# Designing a minibinder against LppU

The binding site on LppU, a lipoprotein from Mycobacteroides, posed a mixed chemical problem. It presented a strand whose backbone needed hydrogen-bond partners, hydrophobic side chains interspersed with a lysine, and a neighbouring loop that was part aromatic and part polar. All structures and binding effects described here were predicted by computation, and none was measured in a laboratory.

Target sequence: MKITGKSKDAALALTDCNAPDTTHRIIQRVATPNECVRDADRRYYRNTAAGEWTACLDIYWNINDCLSVTNEGTHRVACNDSAAPIRIRATKLVLGVANAQMCPVGYPHPVRQYTICTEAQGWQ

Starting 88-residue minibinder: ELHEYRLPGASSEFRLVRLRRPRGGRSVTLEIENANGFVIEIRVSTAREFLRIARRYDSLGLTLNGRPIFDEAFLAELYRLVREALAA

Predicted starting complex, target first:
Amino acid sequence: MKITGKSKDAALALTDCNAPDTTHRIIQRVATPNECVRDADRRYYRNTAAGEWTACLDIYWNINDCLSVTNEGTHRVACNDSAAPIRIRATKLVLGVANAQMCPVGYPHPVRQYTICTEAQGWQ
Amino acid sequence: ELHEYRLPGASSEFRLVRLRRPRGGRSVTLEIENANGFVIEIRVSTAREFLRIARRYDSLGLTLNGRPIFDEAFLAELYRLVREALAA
């Protein structure tokens, strides 16, 4: 899955989890956003003629590249791509602990009990 | 005192680089690393806790190019080492 656009106007595109441009993984499919596990990274909600639908999403970190977050959305980039001023890579996975203080920039997941440690690339 | 082990891993990409139990401590910390320096850290106080944590990572949003980080042979080896370290 990948997300484009700003938060309330964001578009969700289905991609193969192995596709190189995938930025998010669906971890649950539920009716309403409140049904997502509380530490899901993002929620994508639609109310269609077939009913309510919510994709509960985690960021799909890949240890071989970086993510760049801009007003245009989230994109995969090479970690050494100096043309992309914002480049964030995952450096550590801490299992069994939800504690951002274990790393310089940590994303704790208190319900599922893990922490993603990240590092900005370059001085940007 | 720290008691550290450096053992080869079973996975072709990841290997156990450190297994520590602080002197007088009741927990074991594993550090698992690939060639690029990405680290997986696990701290557990029982071998049962290790299995529960390691198997639950399948529900996390982190994978390596769409593949699980641990295979069953690697998990079995880590489990045995954790049991030994906790018993020591």
């Amino acid at each position: 899955m990948k997300i484009t656009g700003k938060s309330k106007d964001a578009a969700l595109a289905l991609t193969d989890c192995n596709a190189p441009d995938t930025t998010h993984r669906i971890i649950q499919r539920v009716a309403t956003p409140n049904e997502c596990v509380r530490d899901a990274d993002r929620r994508y909600y639609r109310n269609t003629a077939a009913g309510e639908w919510t994709a509960c999403l985690d960021i799909y970190w890949n240890i071989n590249d970086c993510l760049s977050v801009t007003n245009e959305g989230t994109h995969r980039v090479a970690c050494n791509d100096s043309a992309a001023p914002i480049r964030i890579r995952a450096t550590k996975l801490v299992l069994g602990v939800a504690n951002a203080q274990m790393c310089p920039v940590g994303y704790p997941h208190p319900v599922r009990q893990y922490t993603i440690c990240t590092e900005a690339q370059g001085w940007q | 005192e720290l008691h550290e082990y450096r053992l080869p891993g079973a996975s072709s990409e990841f290997r156990l680089v450190r297994l520590r139990r602080p002197r007088g401590g009741r927990s074991v910390t594993l550090e698992i690393e690939n060639a690029n320096g990405f680290v997986i850290e696990i701290r557990v106080s029982t071998a049962r806790e290790f299995l529960r944590i390691a198997r639950r990572y399948d529900s996390l949003g982190l994978t390596l190019n769409g593949r699980p980080i641990f295979d069953e042979a690697f998990l079995a080896e880590l489990y045995r080492l954790v049991r030994e370290a906790l018993a020591a």

The binder's fourth strand, including F38 to I42, paired with target T91 to L95. Its first helix reached target L95, and the loop after that helix lay against target Y60 to I63. Each round made substitutions in the incumbent, the best design so far, and was judged against it.

## The paired strand and its flanks

Round 1, E41->I/I42->K/L62->F, ranked far lower. Binder E41 had formed a salt bridge with target K92, I42 had rested on target L95, and L62 had lain against target W61, L93 and I116. The variant could not be placed reliably. Removing the acid, putting a charge beside a leucine and enlarging the loop residue were all plausible causes.

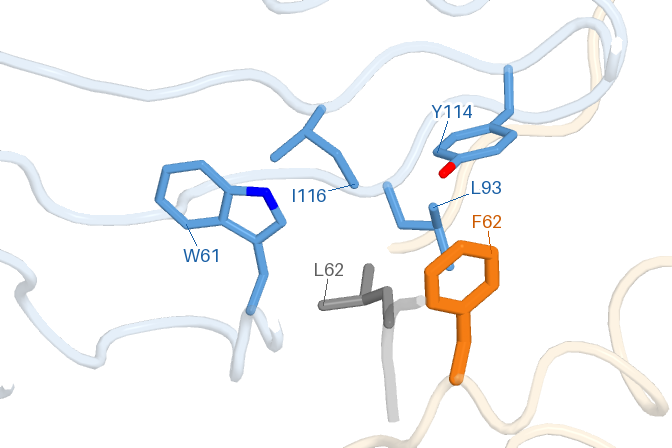
L62->F near target W61, L93, Y114 and I116, with the old side chain gray, the new one orange and target residues blue. Only one of the repeated predictions is pictured each time, with dashes for its possible hydrogen bonds; only those that persist from model to model count as bonds in the text.

In round 2, F38->Y/V39->E/E41->N brought a large predicted loss and left the binding mode uncertain. Binder F38 had covered target I63 and A90 to L93, while V39 had touched target K92 and hydrogen-bonded through its backbone to T91 and L93. The substitutions added polar groups to this largely nonpolar contact and removed the acid at 41, so their effects could not be separated.

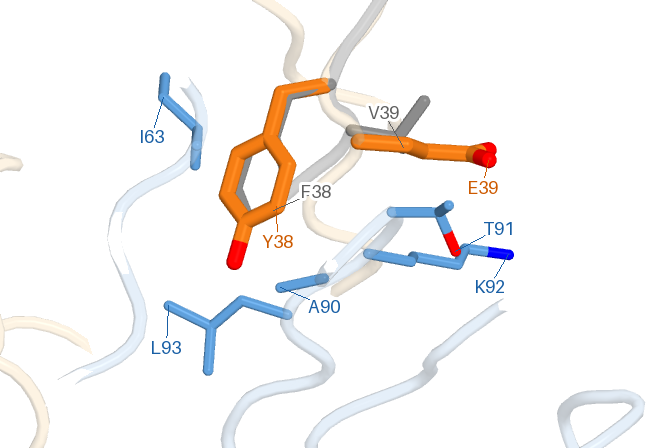
F38->Y/V39->E laid onto the earlier pose, beside target I63 and A90 to L93.

Round 3 tried F38->I/I53->L/R56->F, which was predicted to diminish binding sharply. In the binder's helix, I53 had touched target L95 and R56 had had no stable partner. No dependable complex emerged. Isoleucine may have covered the patch under F38 less well than a flat ring, although the helix changes could also have been responsible.

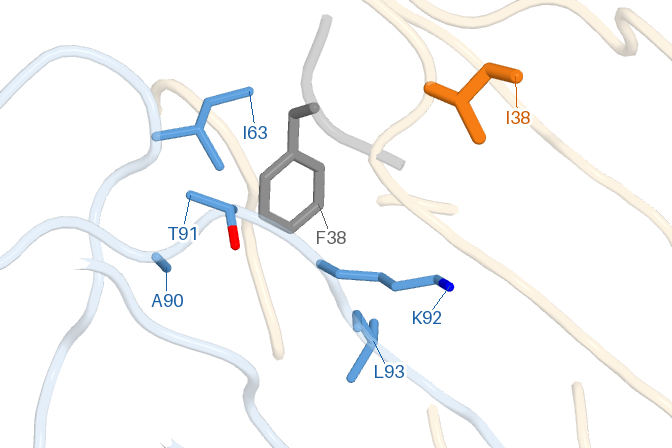
F38->I laid onto the earlier pose, beside target I63 and A90 to L93.

With I53->T in round 4, predicted affinity was essentially unchanged, and the incumbent stayed. Threonine, also branched but smaller and more polar, kept the contact with target L95. Binder R56 gained a hydrogen bond to the backbone of target R112, and binder Y57 reached target L93, without net benefit.

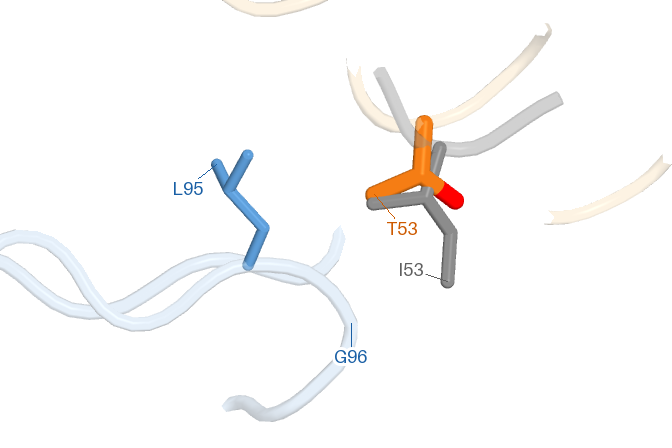
I53->T beside target L95 and G96.

Round 5, N36->K/E41->K/L60->H, was predicted to destabilize the complex severely. In the binder's loops, N36 had only grazed target N64, and L60 had leaned on target Y114. Lysine at 41 would have set like charges together at target K92, but with no trustworthy pose and other substitutions present, repulsion was only one candidate explanation.

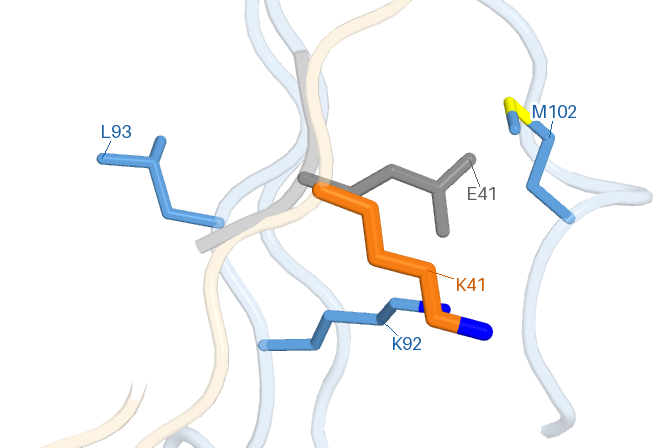
E41->K laid onto the earlier pose, near target K92, L93 and M102.

F38->M/V39->T/E41->P ranked far lower in round 6, again without a credible placement. The backbone of binder E41 had hydrogen-bonded to target L93 and L95. Proline has no amide hydrogen to donate and probably disturbed that pairing, though the ring at 38 and the salt bridge were removed at the same time.

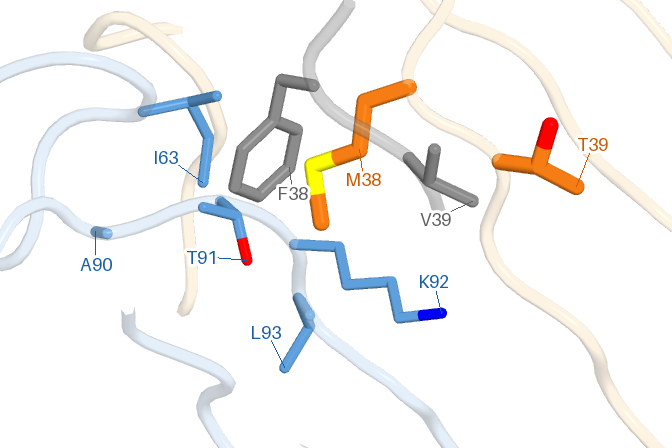
F38->M/V39->T beside target I63 and A90 to L93.

## The centre of the paired strand

In round 7, I40->V gave a predicted gain and became the incumbent. Both side chains touched target L93, so the contacts did not explain the difference. Valine suits a strand and is one carbon smaller, which may have let the surfaces fit more comfortably.

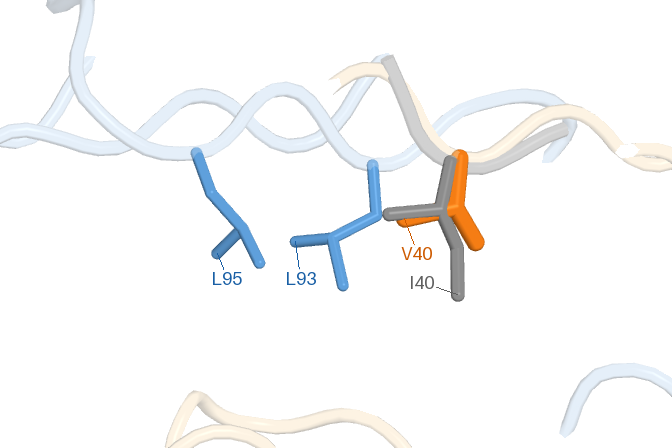
I40->V beside target L93 and L95.

Predicted affinity decreased with E41->G in round 8. Glycine kept the backbone hydrogen bonds to target L93 and L95 but gave up the salt bridge with K92 and the side-chain contact with K92 and V94. Binder E31, on the third strand, took over the salt bridge. The remaining deficit suggested that E41 also contributed packing, or held the strand better than flexible glycine.

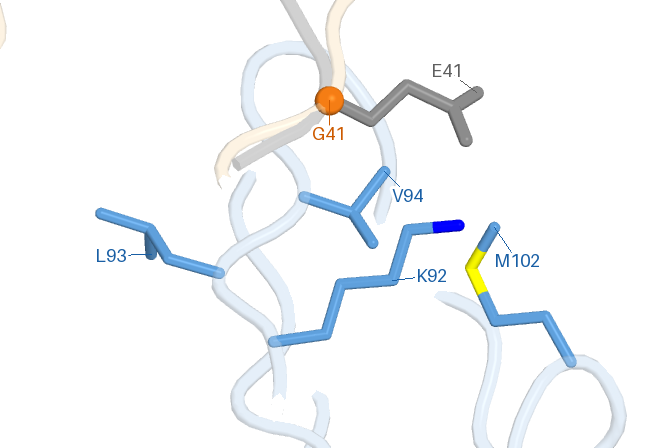
E41->G near target K92, L93, V94 and M102.

Round 9, V40->Y, produced a large predicted loss. Tyrosine still touched target L93 but found no new partner. Since valine had also outranked isoleucine, the position appeared to have little room for bulk.

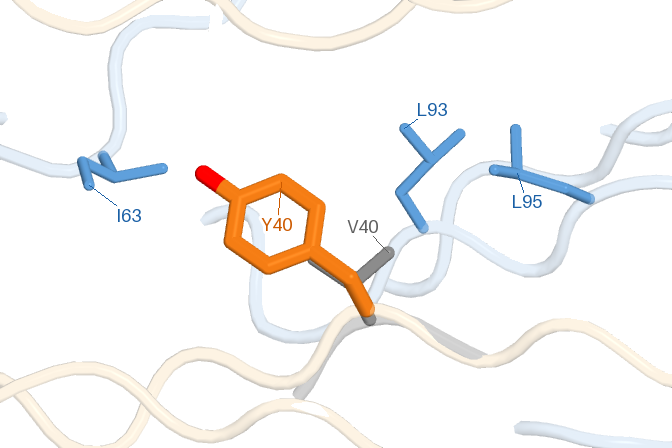
V40->Y among target I63, L93 and L95.

V39->L, in round 10, was predicted to diminish binding. The backbone hydrogen bonds to target T91 and L93 survived, as did the contact with K92, leaving no obvious cause. Valine's branch next to the backbone may have supported the strand better.

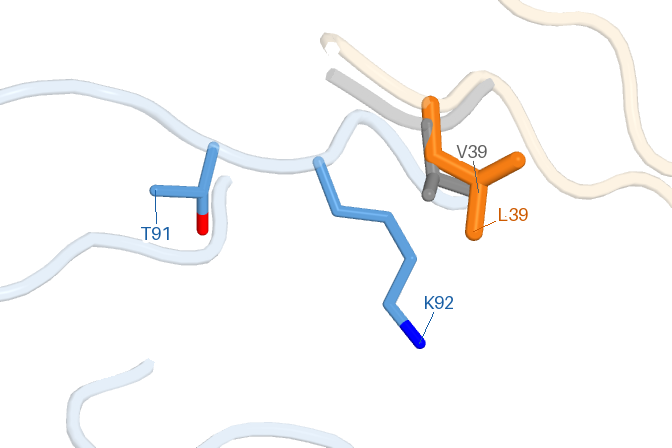
V39->L beside target T91 and K92.

## The helix and the loops

Round 11, I42->M/I53->T/T63->D, was predicted to boost binding, and all three substitutions were carried forward. Binder M42 and T53 both kept contact with target L95. In the loop, binder T63 had touched target Y60 and N62 and made backbone hydrogen bonds to W61 and I63, whereas D63 formed a salt bridge with target R25. I53->T alone had been neutral in an earlier background, which pointed toward the flexible methionine or the new acid without isolating either.

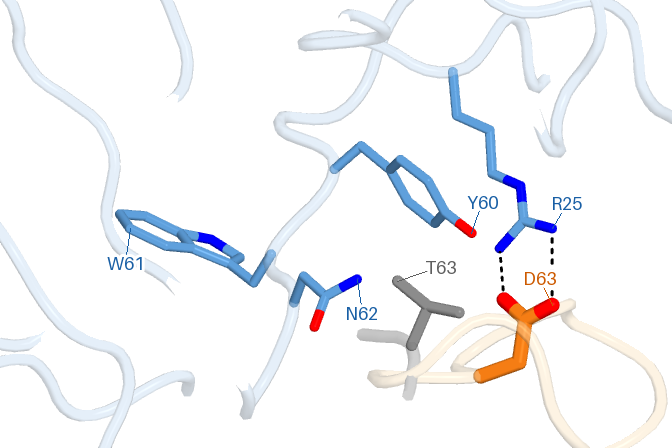
T63->D near target R25, Y60, W61 and N62.

N65->D ranked level with the incumbent in round 12 and was not kept. Binder N65 had touched target I63, while the aspartate had no lasting contact, and binder L62 picked up target W61. Either these changes offset each other or position 65 contributed little.

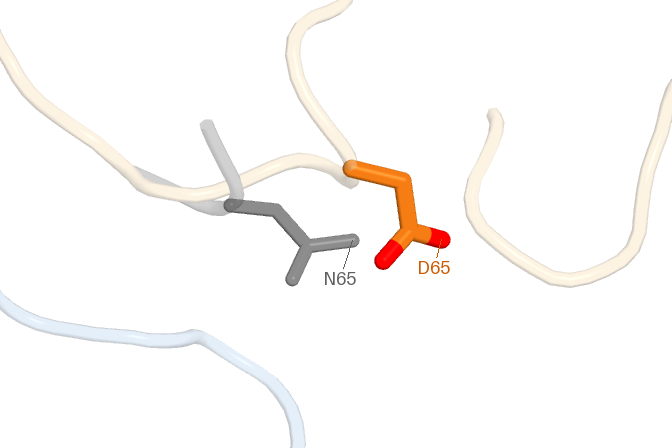
N65->D with the old binder laid onto the new pose and no target residue close enough to draw.

Round 13, E13->L/E33->T/D63->T, made no appreciable predicted difference, so the incumbent remained. Binder position 13 brushed target I63 before and after, and position 33 had no steady partner. T63 gave up the salt bridge with target R25 and only skimmed Y60 and W61, while binder R56 gained a hydrogen bond to the backbone of target R112. The salt bridge thus seemed dispensable, unless the other changes compensated for it.

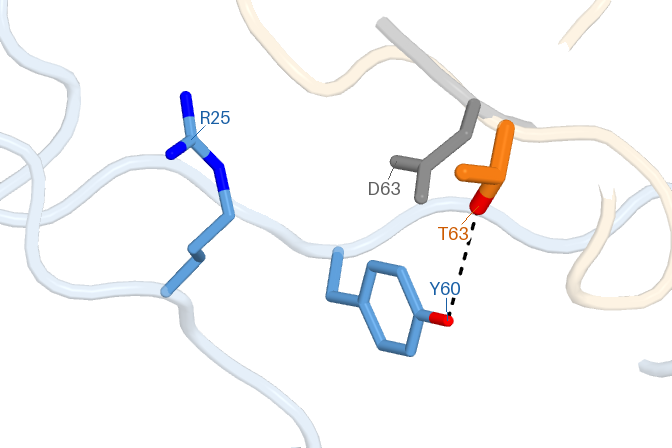
D63->T near target R25 and Y60.

Predicted affinity increased with L62->V in round 14, making this variant the incumbent. Binder L62 had by then been lying against target Y114, whereas valine met target W61 and N62. Binder D63 gained backbone hydrogen bonding with target I63, although binder N36 lost a hydrogen bond to target N64. The shorter side chain probably let the two loops settle closer together.

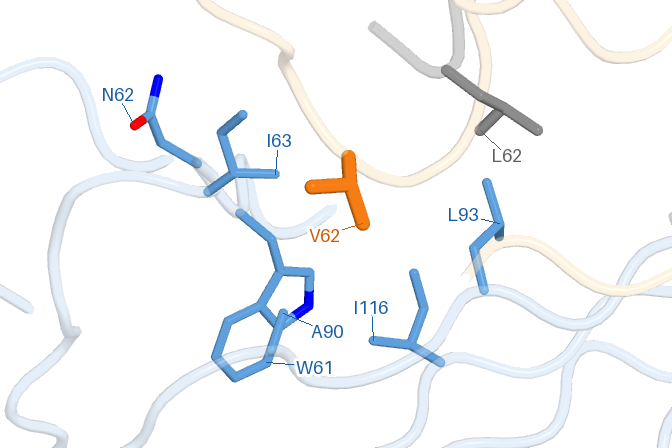
L62->V with the old binder laid onto the new pose, near target W61, N62, I63, A90, L93 and I116.

In round 15, V40->M/Y57->L/D63->I ranked far lower. Binder V40 had been touching target L93 and L95, and methionine kept only L93. In the helix, Y57 had covered target L95, G96, Q113 and Y114 and hydrogen-bonded to the backbone of R112 and Q113, while leucine reached only L93 and L95. Binder I63 met target L93 in place of the aspartate's contact with Y60 and hydrogen bonds to W61, N62 and I63. The pose shifted, and binder V62 left target W61 and N62, although R56 gained a hydrogen bond to the backbone of target R112. Any of the substitutions could have driven the loss.

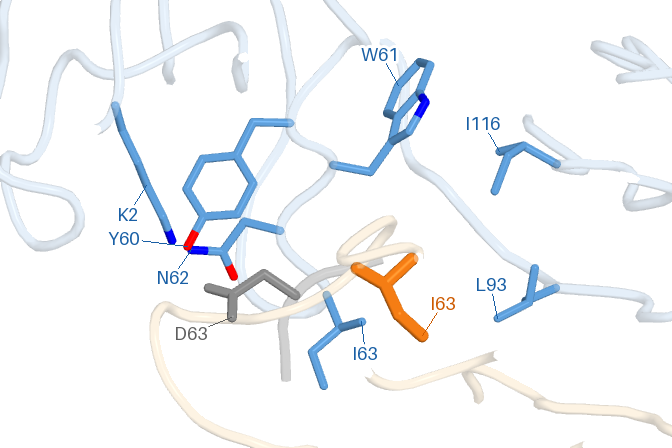
D63->I among target K2, Y60 to I63, L93 and I116.

S11->G left predicted binding about the same in round 16 and was not adopted. Neither residue at this binder loop position engaged the target consistently.

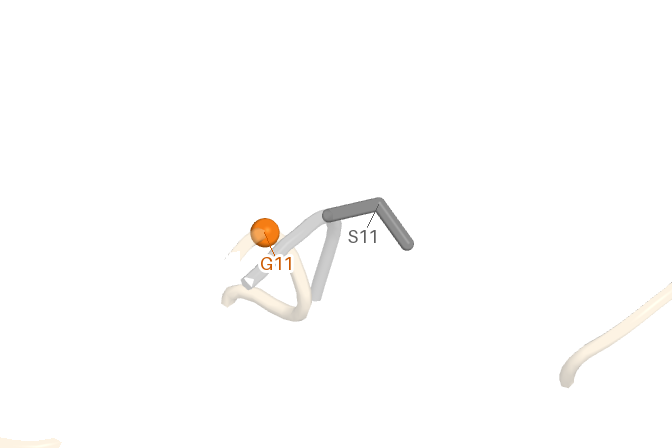
S11->G, with no target residue close enough to draw.

Round 17, G25->S/D63->T/L64->V, was predicted to destabilize the complex greatly. Binder position 25 stayed out of contact, and V64 still touched target I63. Binder T63 kept target Y60 but lost the hydrogen bonds to W61, N62 and I63, and binder V62 parted from target N62. Threonine had been tolerated in round 13, so the loop may have come to depend on aspartate after L62->V, or the other substitutions may have done the damage.

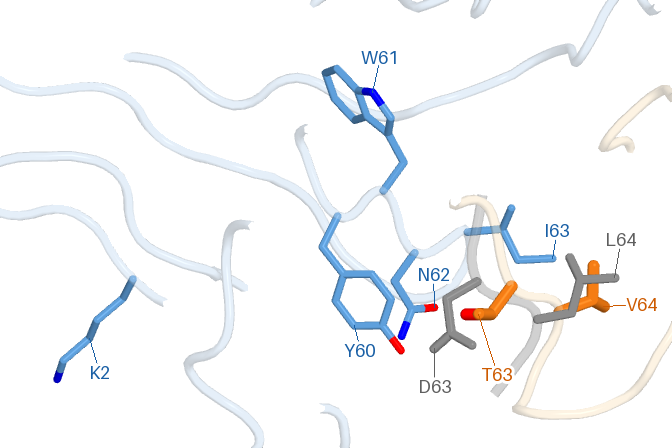
D63->T/L64->V near target K2 and Y60 to I63.

## The assembled interface

The best design was that of round 14, carrying I40->V/I42->M/I53->T/L62->V/T63->D. It ranked far higher than the start, and its interface was predicted with confidence.

Final sequence: ELHEYRLPGASSEFRLVRLRRPRGGRSVTLEIENANGFVVEMRVSTAREFLRTARRYDSLGVDLNGRPIFDEAFLAELYRLVREALAA

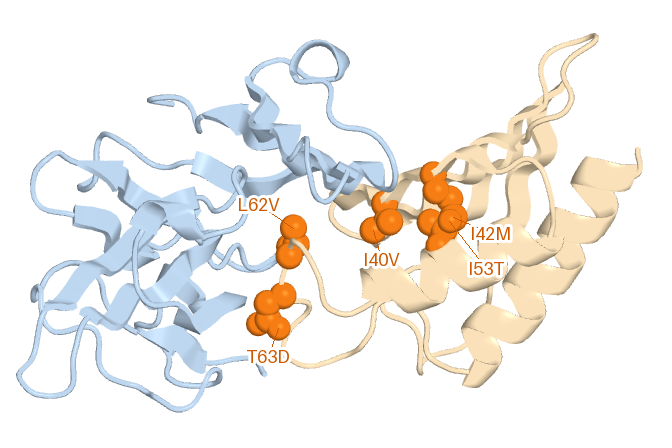
The final complex, with the target pale blue, the binder pale orange and the side chains that differ from the start as orange spheres.

## What LppU asks of a binder

The predictions favored a strand that paired with target T91, L93 and L95 through binder positions 39 and 41. Valine did best at 39 and 40, and glutamate at 41 faced target K92, supported by E31. The ring of F38 covered target I63 and A90 to K92, and that of Y57 covered L95, G96, Q113 and Y114, though neither position was tested alone. Beside target L95, position 42 accepted isoleucine or methionine, and position 53 isoleucine or threonine.

Against the target loop from Y60 to I63, the predictions favored a compact valine at binder position 62, with D63 hydrogen bonding alongside it and L64 touching target I63. They argued against bulk at 40, leucine at 39 and glycine at 41. Less directly, they cautioned against removing the acid at 41 or either aromatic ring, or replacing D63 once V62 was present.